Side-chain replacements in a nanobody modelled against a DUF5655 domain-containing protein

The starting design is a 114-residue nanobody (VHH) that sits against its target, a DUF5655 domain-containing protein from Alphaproteobacteria, mainly through its CDR1 and CDR3 loops. All structures and binding outcomes described here are computed by a model, and none is measured. Residues are numbered sequentially along each chain, without an antibody numbering scheme.

Target sequence, possibly one domain of a longer protein: MKFAQSLGSDVEIAPKKTSVSLRRKKQFALITPAIKTRIDLGVALKGEEPTARLETYNAMCSHRIRLEAVSDFDDDAKGWVKDAYSRSG

Starting binder sequence: DVQLQESGGGLVQAGGSLRLSCAASGSLDLFETKGWWRQAPGKEREFVARIDSKGTTKLADSVKGRFTISIDSAENTLALQMNRLKPEDTAVYYCFAELILEYWGQGTQVTVSS

Computed backbone of the complex, before any changes:
């Protein structure tokens, strides 16, 4: 079972043209293979102060985390996804 | 979206060998786990082999000693070397890669004739 499904049984995984949306009542994360060497992990954390790792993104997912290696999907990144999940329910 | 495309399937006599390849649209090094599953007609999909980001491999008991999984970083491909093939290895073979969620290829047919 993958991290996305470990968040809760109510997570819908919705493929889009270039990305995969994670949803409950609304989208809380968006996984986009931005370039060959980077995955952009969008998270719905409206109101959260941006940091170097938690960058401003767009209206659909207020922030993004750049994943350029497996180690970038660390406890901080997982925590942000869990927070977005919690807010979307 | 991450795209995975299998190749190298076909018809082979029992005792023969095949090498499957999986090409990815993004770097395979971005994924925690990469591997192969297979599905024979009328059966559920079953695990074949995986390799993690540290290079640690695991193979299903039914293929240990006959199959080898590897990554070619220069070609950005995942490979499955299949030796001493048996008719029961006949299946559609699927490549998968995992980070956050699973990504799957469309599959390649392997048919082993007796």
């Amino acid at each position: 079972m993958k991290f996305a499904q470990s968040l809760g049984s109510d997570v819908e995984i919705a493929p889009k043209k270039t990305s995969v949306s994670l949803r409950r009542k609304k989208q809380f994360a968006l996984i986009t293979p931005a370039i060959k060497t980077r995955i952009d992990l969008g998270v719905a954390l409206k109101g959260e102060e941006p940091t170097a790792r938690l960058e401003t993104y767009n209206a659909m997912c207020s922030h993004r985390i750049r994943l350029e290696a497996v180690s970038d999907f660390d406890d901080d990144a997982k925590g942000w996804v869990k927070d977005a999940y919690s807010r979307s329910g | 979206d991450v795209q995975l495309q299998e190749s190298g399937g076909g018809l082979v006599q029992a005792g023969g060998s095949l090498r499957l390849s999986c090409a990815a649209s993004g770097s395979l090094d971005l994924f925690e786990t990469k591997g192969w599953w297979r599905q024979a007609p009328g059966k559920e999909r079953e695990f074949v082999a995986r390799i993690d980001s540290k290079g640690t491999t695991k193979l299903a008991d039914s293929v240990k000693g006959r199959f080898t999984i590897s990554i070619d970083s220069a070609e950005n491909t995942l490979a499955l070397q299949m030796n001493r093939l048996k008719p029961e290895d006949t299946a559609v073979y699927y490549c998968f890669a995992e980070l956050i969620l699973e990504y799957w290829g469309q599959g390649t047919q392997v048919t082993v004739s007796s």

In CDR3, binder Leu99, Ile100 and Leu101 rest on a hydrophobic surface formed by target Val20, Ile31, Leu41 and Phe73. The backbone of Ile100 hydrogen-bonds to that of target Phe3 and Ala4, while the flanking Glu98 and Glu102 lie against target Lys2. In CDR1, binder Ser27 makes a backbone hydrogen bond with target Lys36, and Leu30, Phe31 and Glu32 cover a region that includes target Ile39 and Val70. Binder Ser53, in CDR2, also meets Val70. At the binder's N-terminus, Asp1 pairs with the backbone of target Thr18, and Val2 touches target Pro33.

Each step makes one replacement in the current lead, meaning the best design so far, and is judged against it. The starting design is the first lead.

Step 1. After isoleucine is put in place of Glu32, the binder is predicted to bind much more loosely. The glutamate, in CDR1, lies against Val70 in a target helix. A hydrophobic side chain might seem a natural partner for valine, but the variant has no reliable bound arrangement. The site may need the polarity or charge of glutamate, although its contact with Val70 does not show why.

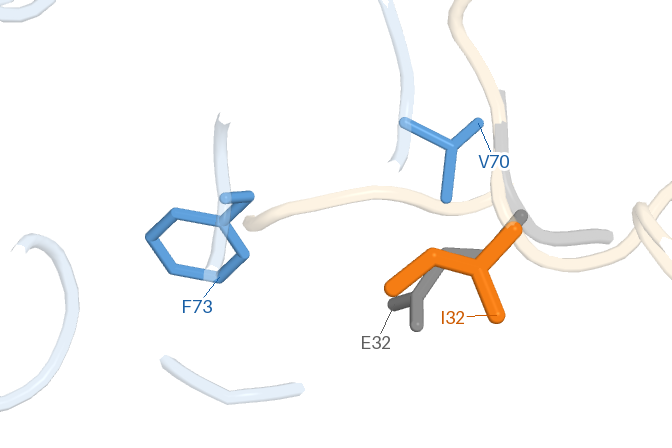
Isoleucine in place of binder Glu32 near target Val70 and Phe73, with the old side chain gray, the new one orange and target residues blue, as in all close-ups. Throughout, dashed lines are the polar contacts of just the one model drawn; the text goes by what most predictions agree on, which may be fewer bonds.

Step 2. Valine is entered in place of Phe31, and predicted affinity for the target worsens sharply. The CDR1 phenylalanine rests on Ile39 in a target strand, and with valine the model cannot place the binder with confidence. Valine is also nonpolar but much shorter, so the reach and broad face of the ring are plausibly what this position needs.

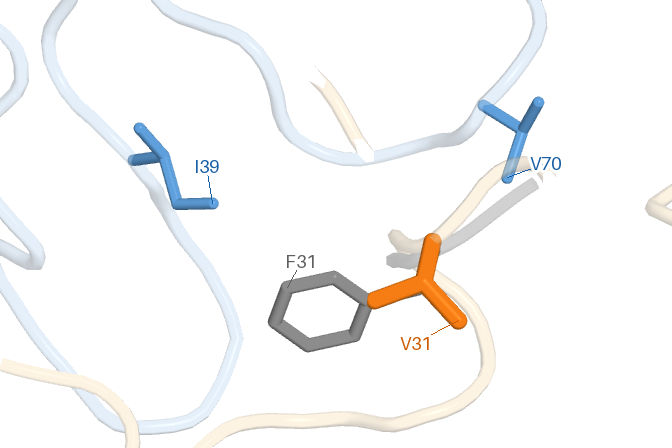
Valine in place of binder Phe31, shown with target Ile39 and Val70.

Step 3. Binding is evaluated for tyrosine in place of Leu99, which is predicted to hurt it badly. This CDR3 leucine sits against Phe73 in a target loop. Tyrosine could in principle pair with that ring, yet no dependable complex emerges. It is larger and more rigid than leucine and carries a hydroxyl, any of which could be awkward in a close nonpolar fit.

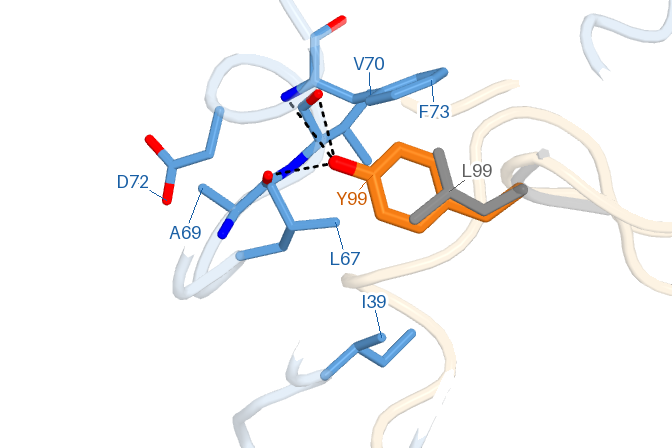
Tyrosine in place of binder Leu99, among target residues including Ile39, Leu67, Val70 and Phe73.

Step 4. The binder bearing phenylalanine in place of Leu99 is predicted to fall far short of the current lead. Leucine's contact with target Phe73 again gives way to an uncertain placement of the binder. Phenylalanine has no hydroxyl, so that group alone cannot account for the trouble with aromatic residues here. The size or flat shape of the ring is a likelier cause.

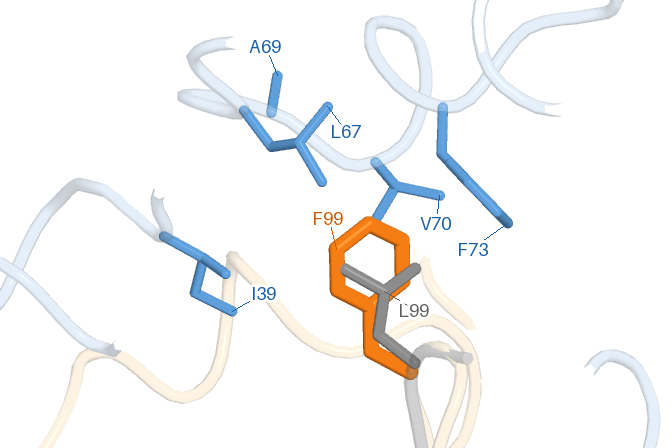
Phenylalanine in place of binder Leu99, with target Ile39, Leu67, Ala69, Val70 and Phe73.

Step 5. With tryptophan in place of Glu102, the binder greatly underperforms the current lead in the model. The glutamate, late in CDR3, contacts target Lys2, and the variant has no well-defined position on the target. An acidic residue is a reasonable neighbour for lysine, even though the modelled contact is packing and not a salt bridge. Tryptophan removes the charge and adds bulk at once, so either change could be responsible.

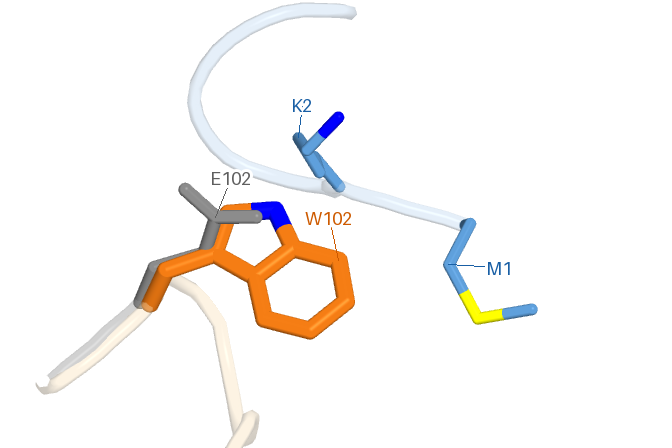
Tryptophan in place of binder Glu102, beside target Met1 and Lys2.

Step 6. Introduced into this binder, methionine in place of Glu32 is a predicted setback for binding, though a milder one than isoleucine. Methionine lies against target Val70 just as glutamate does. Its unbranched, flexible chain may follow the path of glutamate more easily than isoleucine can. Since the contact survives, it does not explain the decline, which may reflect the missing carboxylate.

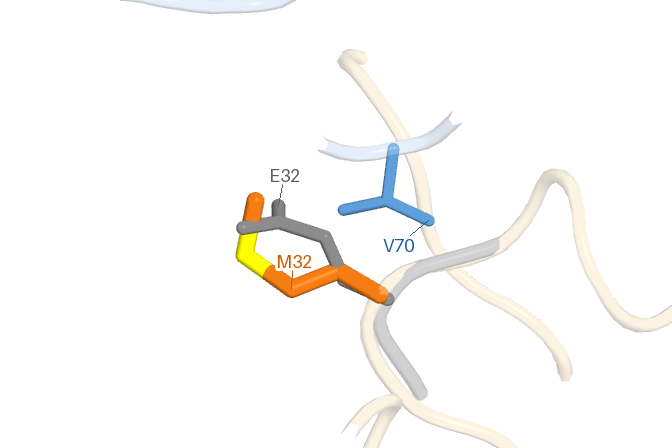
Methionine in place of binder Glu32, next to target Val70.

Step 7. After tryptophan is put in place of Ser53, the binder is predicted to bind more tightly. The small CDR2 serine touches only target Val70, whereas tryptophan keeps that contact and extends to the neighbouring Ser71. This suggests that there is free space beside the target helix, where a broad ring can cover more surface. Trp53 is carried forward, and this variant becomes the current lead.

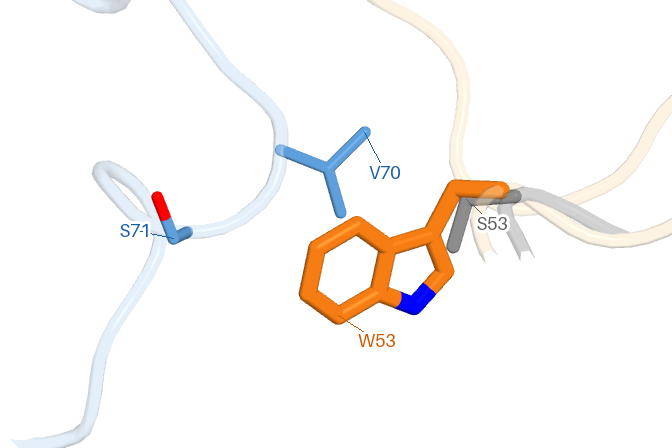
Tryptophan in place of binder Ser53, shown with target Val70 and Ser71.

Step 8. Alanine is entered in place of Ile100, and computed affinity drops steeply. The isoleucine is central to CDR3: its side chain meets target Ile31, Leu41 and Phe73, and its backbone bonds to target Phe3 and Ala4. The alanine variant yields no trustworthy complex. Alanine can still offer the same backbone groups, so the loss probably comes from leaving the hydrophobic pocket largely unfilled.

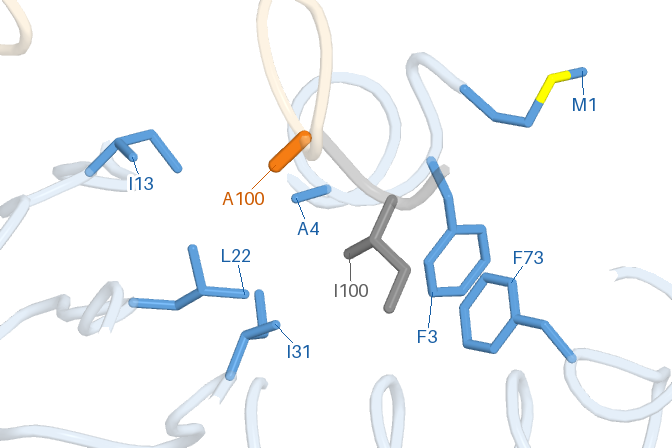
Alanine in place of binder Ile100, among target residues including Phe3, Ala4, Ile31 and Phe73.

Step 9. Binding is evaluated for phenylalanine in place of Leu30, which does it considerable harm in the prediction. This CDR1 leucine nestles among target Thr37, Arg38, Ile39 and Glu68. With phenylalanine, the model does not settle on a bound arrangement. The replacement preserves nonpolar character, which suggests that the space between these residues suits leucine's shape and cannot readily take a ring.

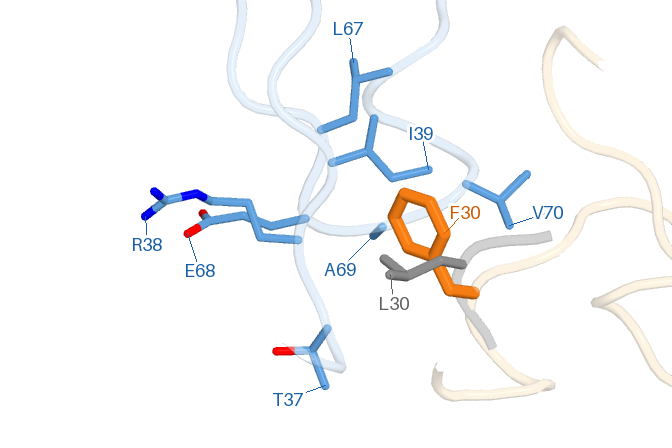
Phenylalanine in place of binder Leu30, with target residues including Thr37, Arg38, Ile39 and Glu68.

Step 10. The binder bearing leucine in place of Glu32 is expected to perform far below the current lead. Where glutamate rests on target Val70, leucine leaves the binder without a reliable placement. Leucine branches farther from the backbone than isoleucine does, so branching at the first side-chain carbon is not the whole problem. The feature shared by the replacements at this position is the exchange of an acid for a nonpolar group.

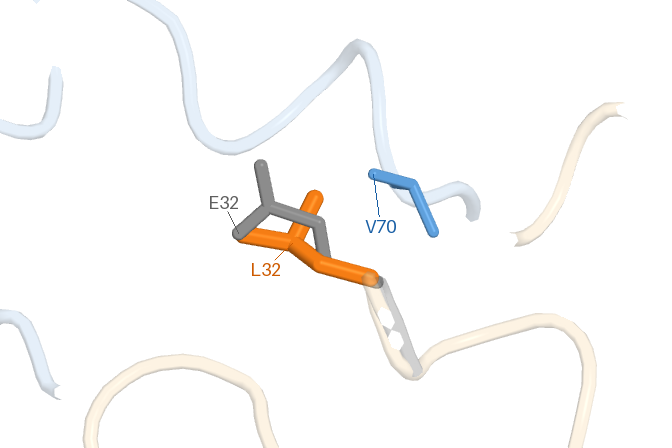
Leucine in place of binder Glu32 near target Val70, with the variant laid onto the earlier design's pose.

Step 11. With methionine in place of Glu32, now alongside Trp53, the binder is predicted to trail the current lead by a wide margin. In step 6 methionine preserves glutamate's contact with target Val70, but here no confident complex forms. Binder positions 32 and 53 both adjoin Val70, so the tryptophan may leave less room for adjustment, though this is unproven. In both backgrounds the model prefers glutamate.

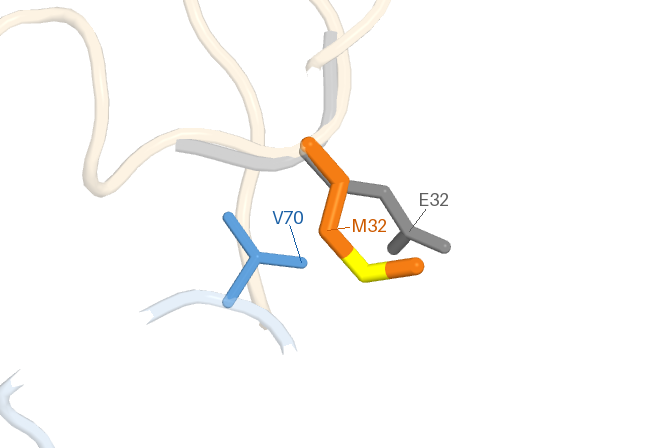
Methionine in place of binder Glu32 near target Val70, superimposed on the earlier design's pose.

Step 12. Introduced into the current lead, glutamate in place of Ile100 is a major setback for predicted binding. Isoleucine's packing against target Ile31, Leu41 and Phe73 has no dependable counterpart in the variant, whose position is uncertain. Burying a carboxylate among such residues would strip away its water without supplying a compensating charge. Together with the alanine result, this points to a need for both volume and nonpolar character.

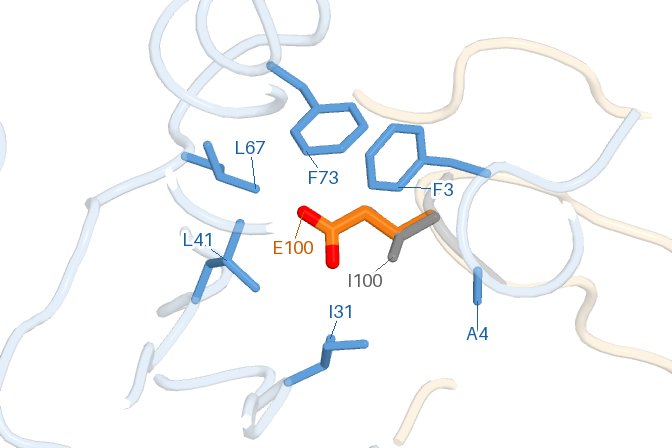
Glutamate in place of binder Ile100, laid onto the earlier design's pose among target residues including Ile31, Leu41, Leu67 and Phe73.

Step 13. After valine is put in place of Leu99, the binder is expected to bind far more weakly. The model gives no secure placement for it, and the shorter side chain may fail to reach target Phe73 as leucine does. Because both larger and smaller residues fare poorly, position 99 appears to select for a particular length and shape.

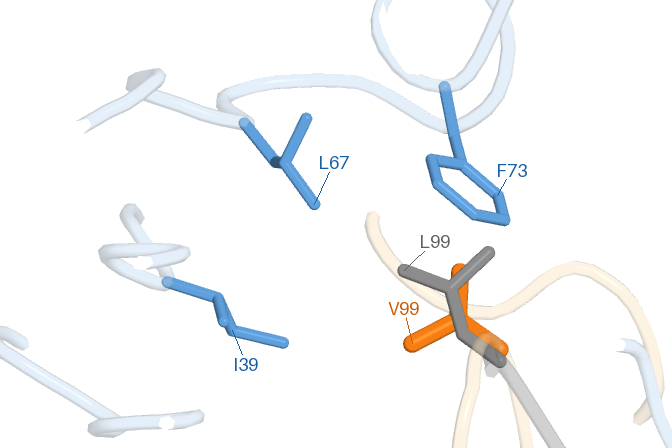
Valine in place of binder Leu99, with target Ile39, Leu67 and Phe73.

Step 14. Proline is entered in place of Ile100, and modelled affinity is much reduced. No convincing complex remains. Proline lacks an amide hydrogen and restricts the backbone, which could disrupt the hydrogen bonding that isoleucine makes with target Phe3 and Ala4. Like alanine, it is also probably too short to fill the pocket lined by target Ile31, Leu41 and Phe73.

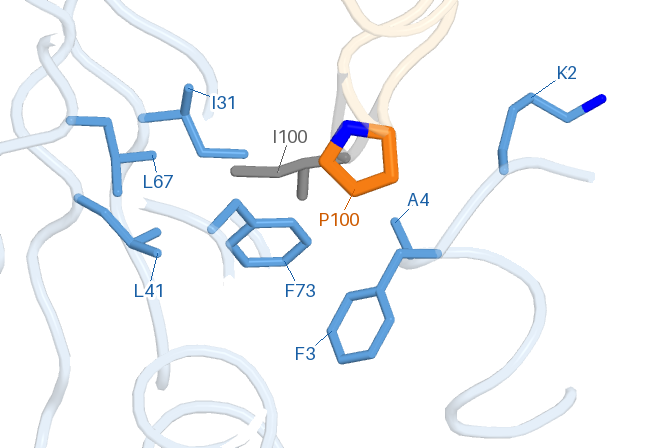
Proline in place of binder Ile100, laid onto the earlier design's pose among target residues including Phe3, Ala4, Ile31, Leu41 and Phe73.

Step 15. Binding is evaluated for phenylalanine in place of Leu99, this time with Trp53 present, and is predicted to suffer heavily. Here the model does place the binder, and the ring reaches target Ile39, Leu67 and Val70 in addition to leucine's partner, Phe73. Elsewhere, however, binder Phe31 loses target Ile39, binder Val2 loses target Pro33, and binder Ile100 loses its backbone hydrogen bond to target Phe3. The ring seems to make room for itself by shifting the rest of the interface. A residue can thus gain contacts while the design as a whole declines.

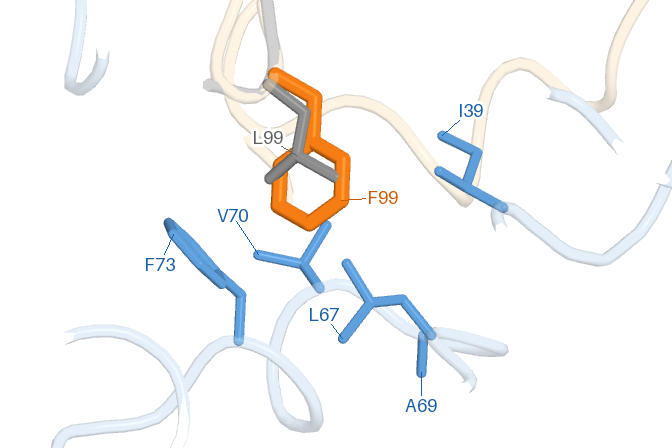
Phenylalanine in place of binder Leu99, shown with target Ile39, Leu67, Ala69, Val70 and Phe73.

Step 16. The binder bearing isoleucine in place of Leu101 outperforms the current lead in the prediction. In that lead, the CDR3 leucine lies on the target strand residues Ile13, Val20 and Ile31, and isoleucine touches the same set. The contacts therefore do not explain the gain. Isoleucine may fit this surface more closely, or its branching may favor an extended backbone. Ile101 joins Trp53 in the new lead.

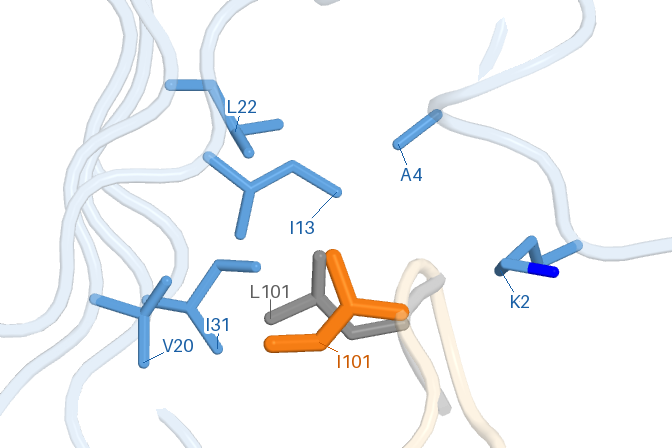
Isoleucine in place of binder Leu101, among target residues including Ile13, Val20, Leu22 and Ile31.

Step 17. With aspartate in place of Leu30, the binder is computed to do far worse than the current lead. Leucine's seat among target Thr37, Arg38, Ile39 and Glu68 gives way to an unresolved placement. Although Arg38 might seem to invite an acid, aspartate gives up nonpolar surface and could bring its charge close to Glu68. Taken with the phenylalanine result, this suggests that the site prefers a medium-sized aliphatic residue.

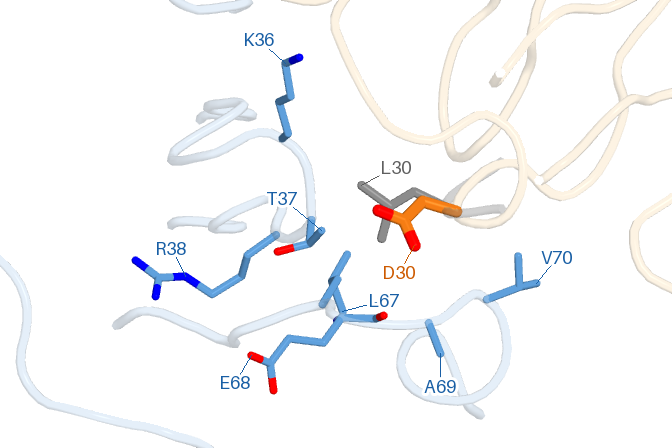
Aspartate in place of binder Leu30, laid onto the earlier design's pose near target residues including Thr37, Arg38 and Glu68.

Step 18. Introduced into this binder, serine in place of Gly26 is a predicted improvement for binding. The CDR1 glycine only grazes target Lys36, and serine makes similarly faint contact with Lys36 and Pro33. The clearer changes occur elsewhere: binder Ser27 now rests against target Thr37, and the binder's framework residue Asn76 meets target Lys36. Serine is less flexible than glycine and may act indirectly, steadying CDR1 in a shape that seats its neighbours better. Ser26 is kept.

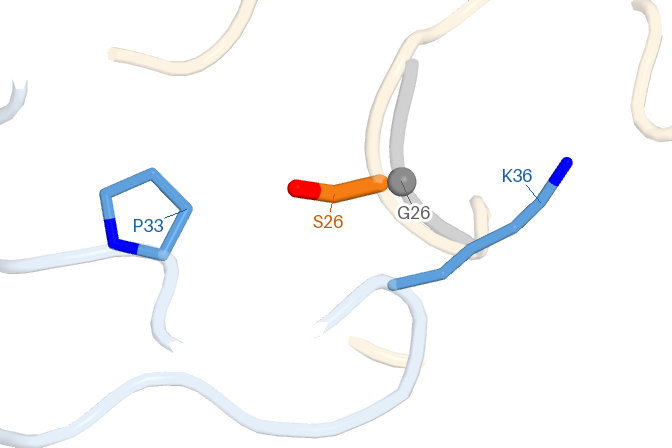
Serine in place of binder Gly26, near target Pro33 and Lys36.

The best design overall carries Ser26, Trp53 and Ile101. It has a confidently modelled interface and is predicted to bind far better than the starting design.

Final binder sequence: DVQLQESGGGLVQAGGSLRLSCAASSSLDLFETKGWWRQAPGKEREFVARIDWKGTTKLADSVKGRFTISIDSAENTLALQMNRLKPEDTAVYYCFAELIIEYWGQGTQVTVSS

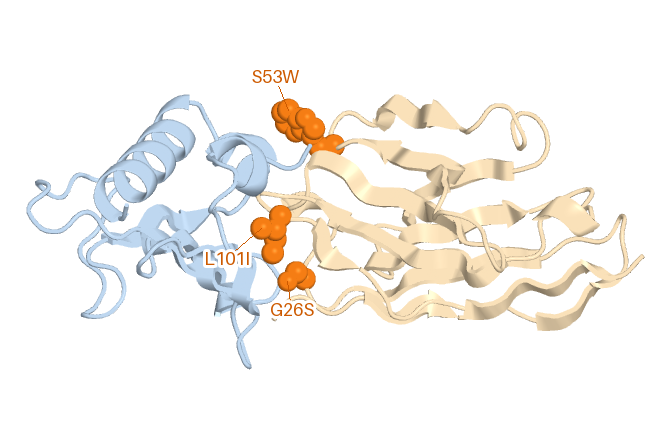
The whole final complex, with the target pale blue, the binder pale orange and the side chains that differ from the start shown as orange spheres.

For this target, the predictions favor a closely fitted aliphatic core in CDR3. Binder position 99 is best served by leucine against target Phe73. Position 100 calls for isoleucine among target Ile31, Leu41 and Phe73, with its backbone free to bond to target Phe3 and Ala4. At position 101, isoleucine is preferred to leucine on target Ile13, Val20 and Ile31. In CDR1, the model favors leucine at 30, beside target residues Thr37 to Ile39, and the phenylalanine ring at 31, on target Ile39. Added size is rewarded at position 53, where tryptophan covers target Val70 and Ser71, and serine is preferred to glycine at 26, probably for its effect on the loop.

The same predictions argue against aromatic rings at binder positions 30 and 99, smaller side chains at 31, 99 and 100, acids at 30 and 100, and proline at 100. They also favor keeping glutamate at 32 over the nonpolar residues tried, despite its nonpolar neighbour, target Val70, and glutamate over tryptophan at 102, beside target Lys2. Extra hydrophobic surface appears to help only where it fits without displacing the contacts already in place.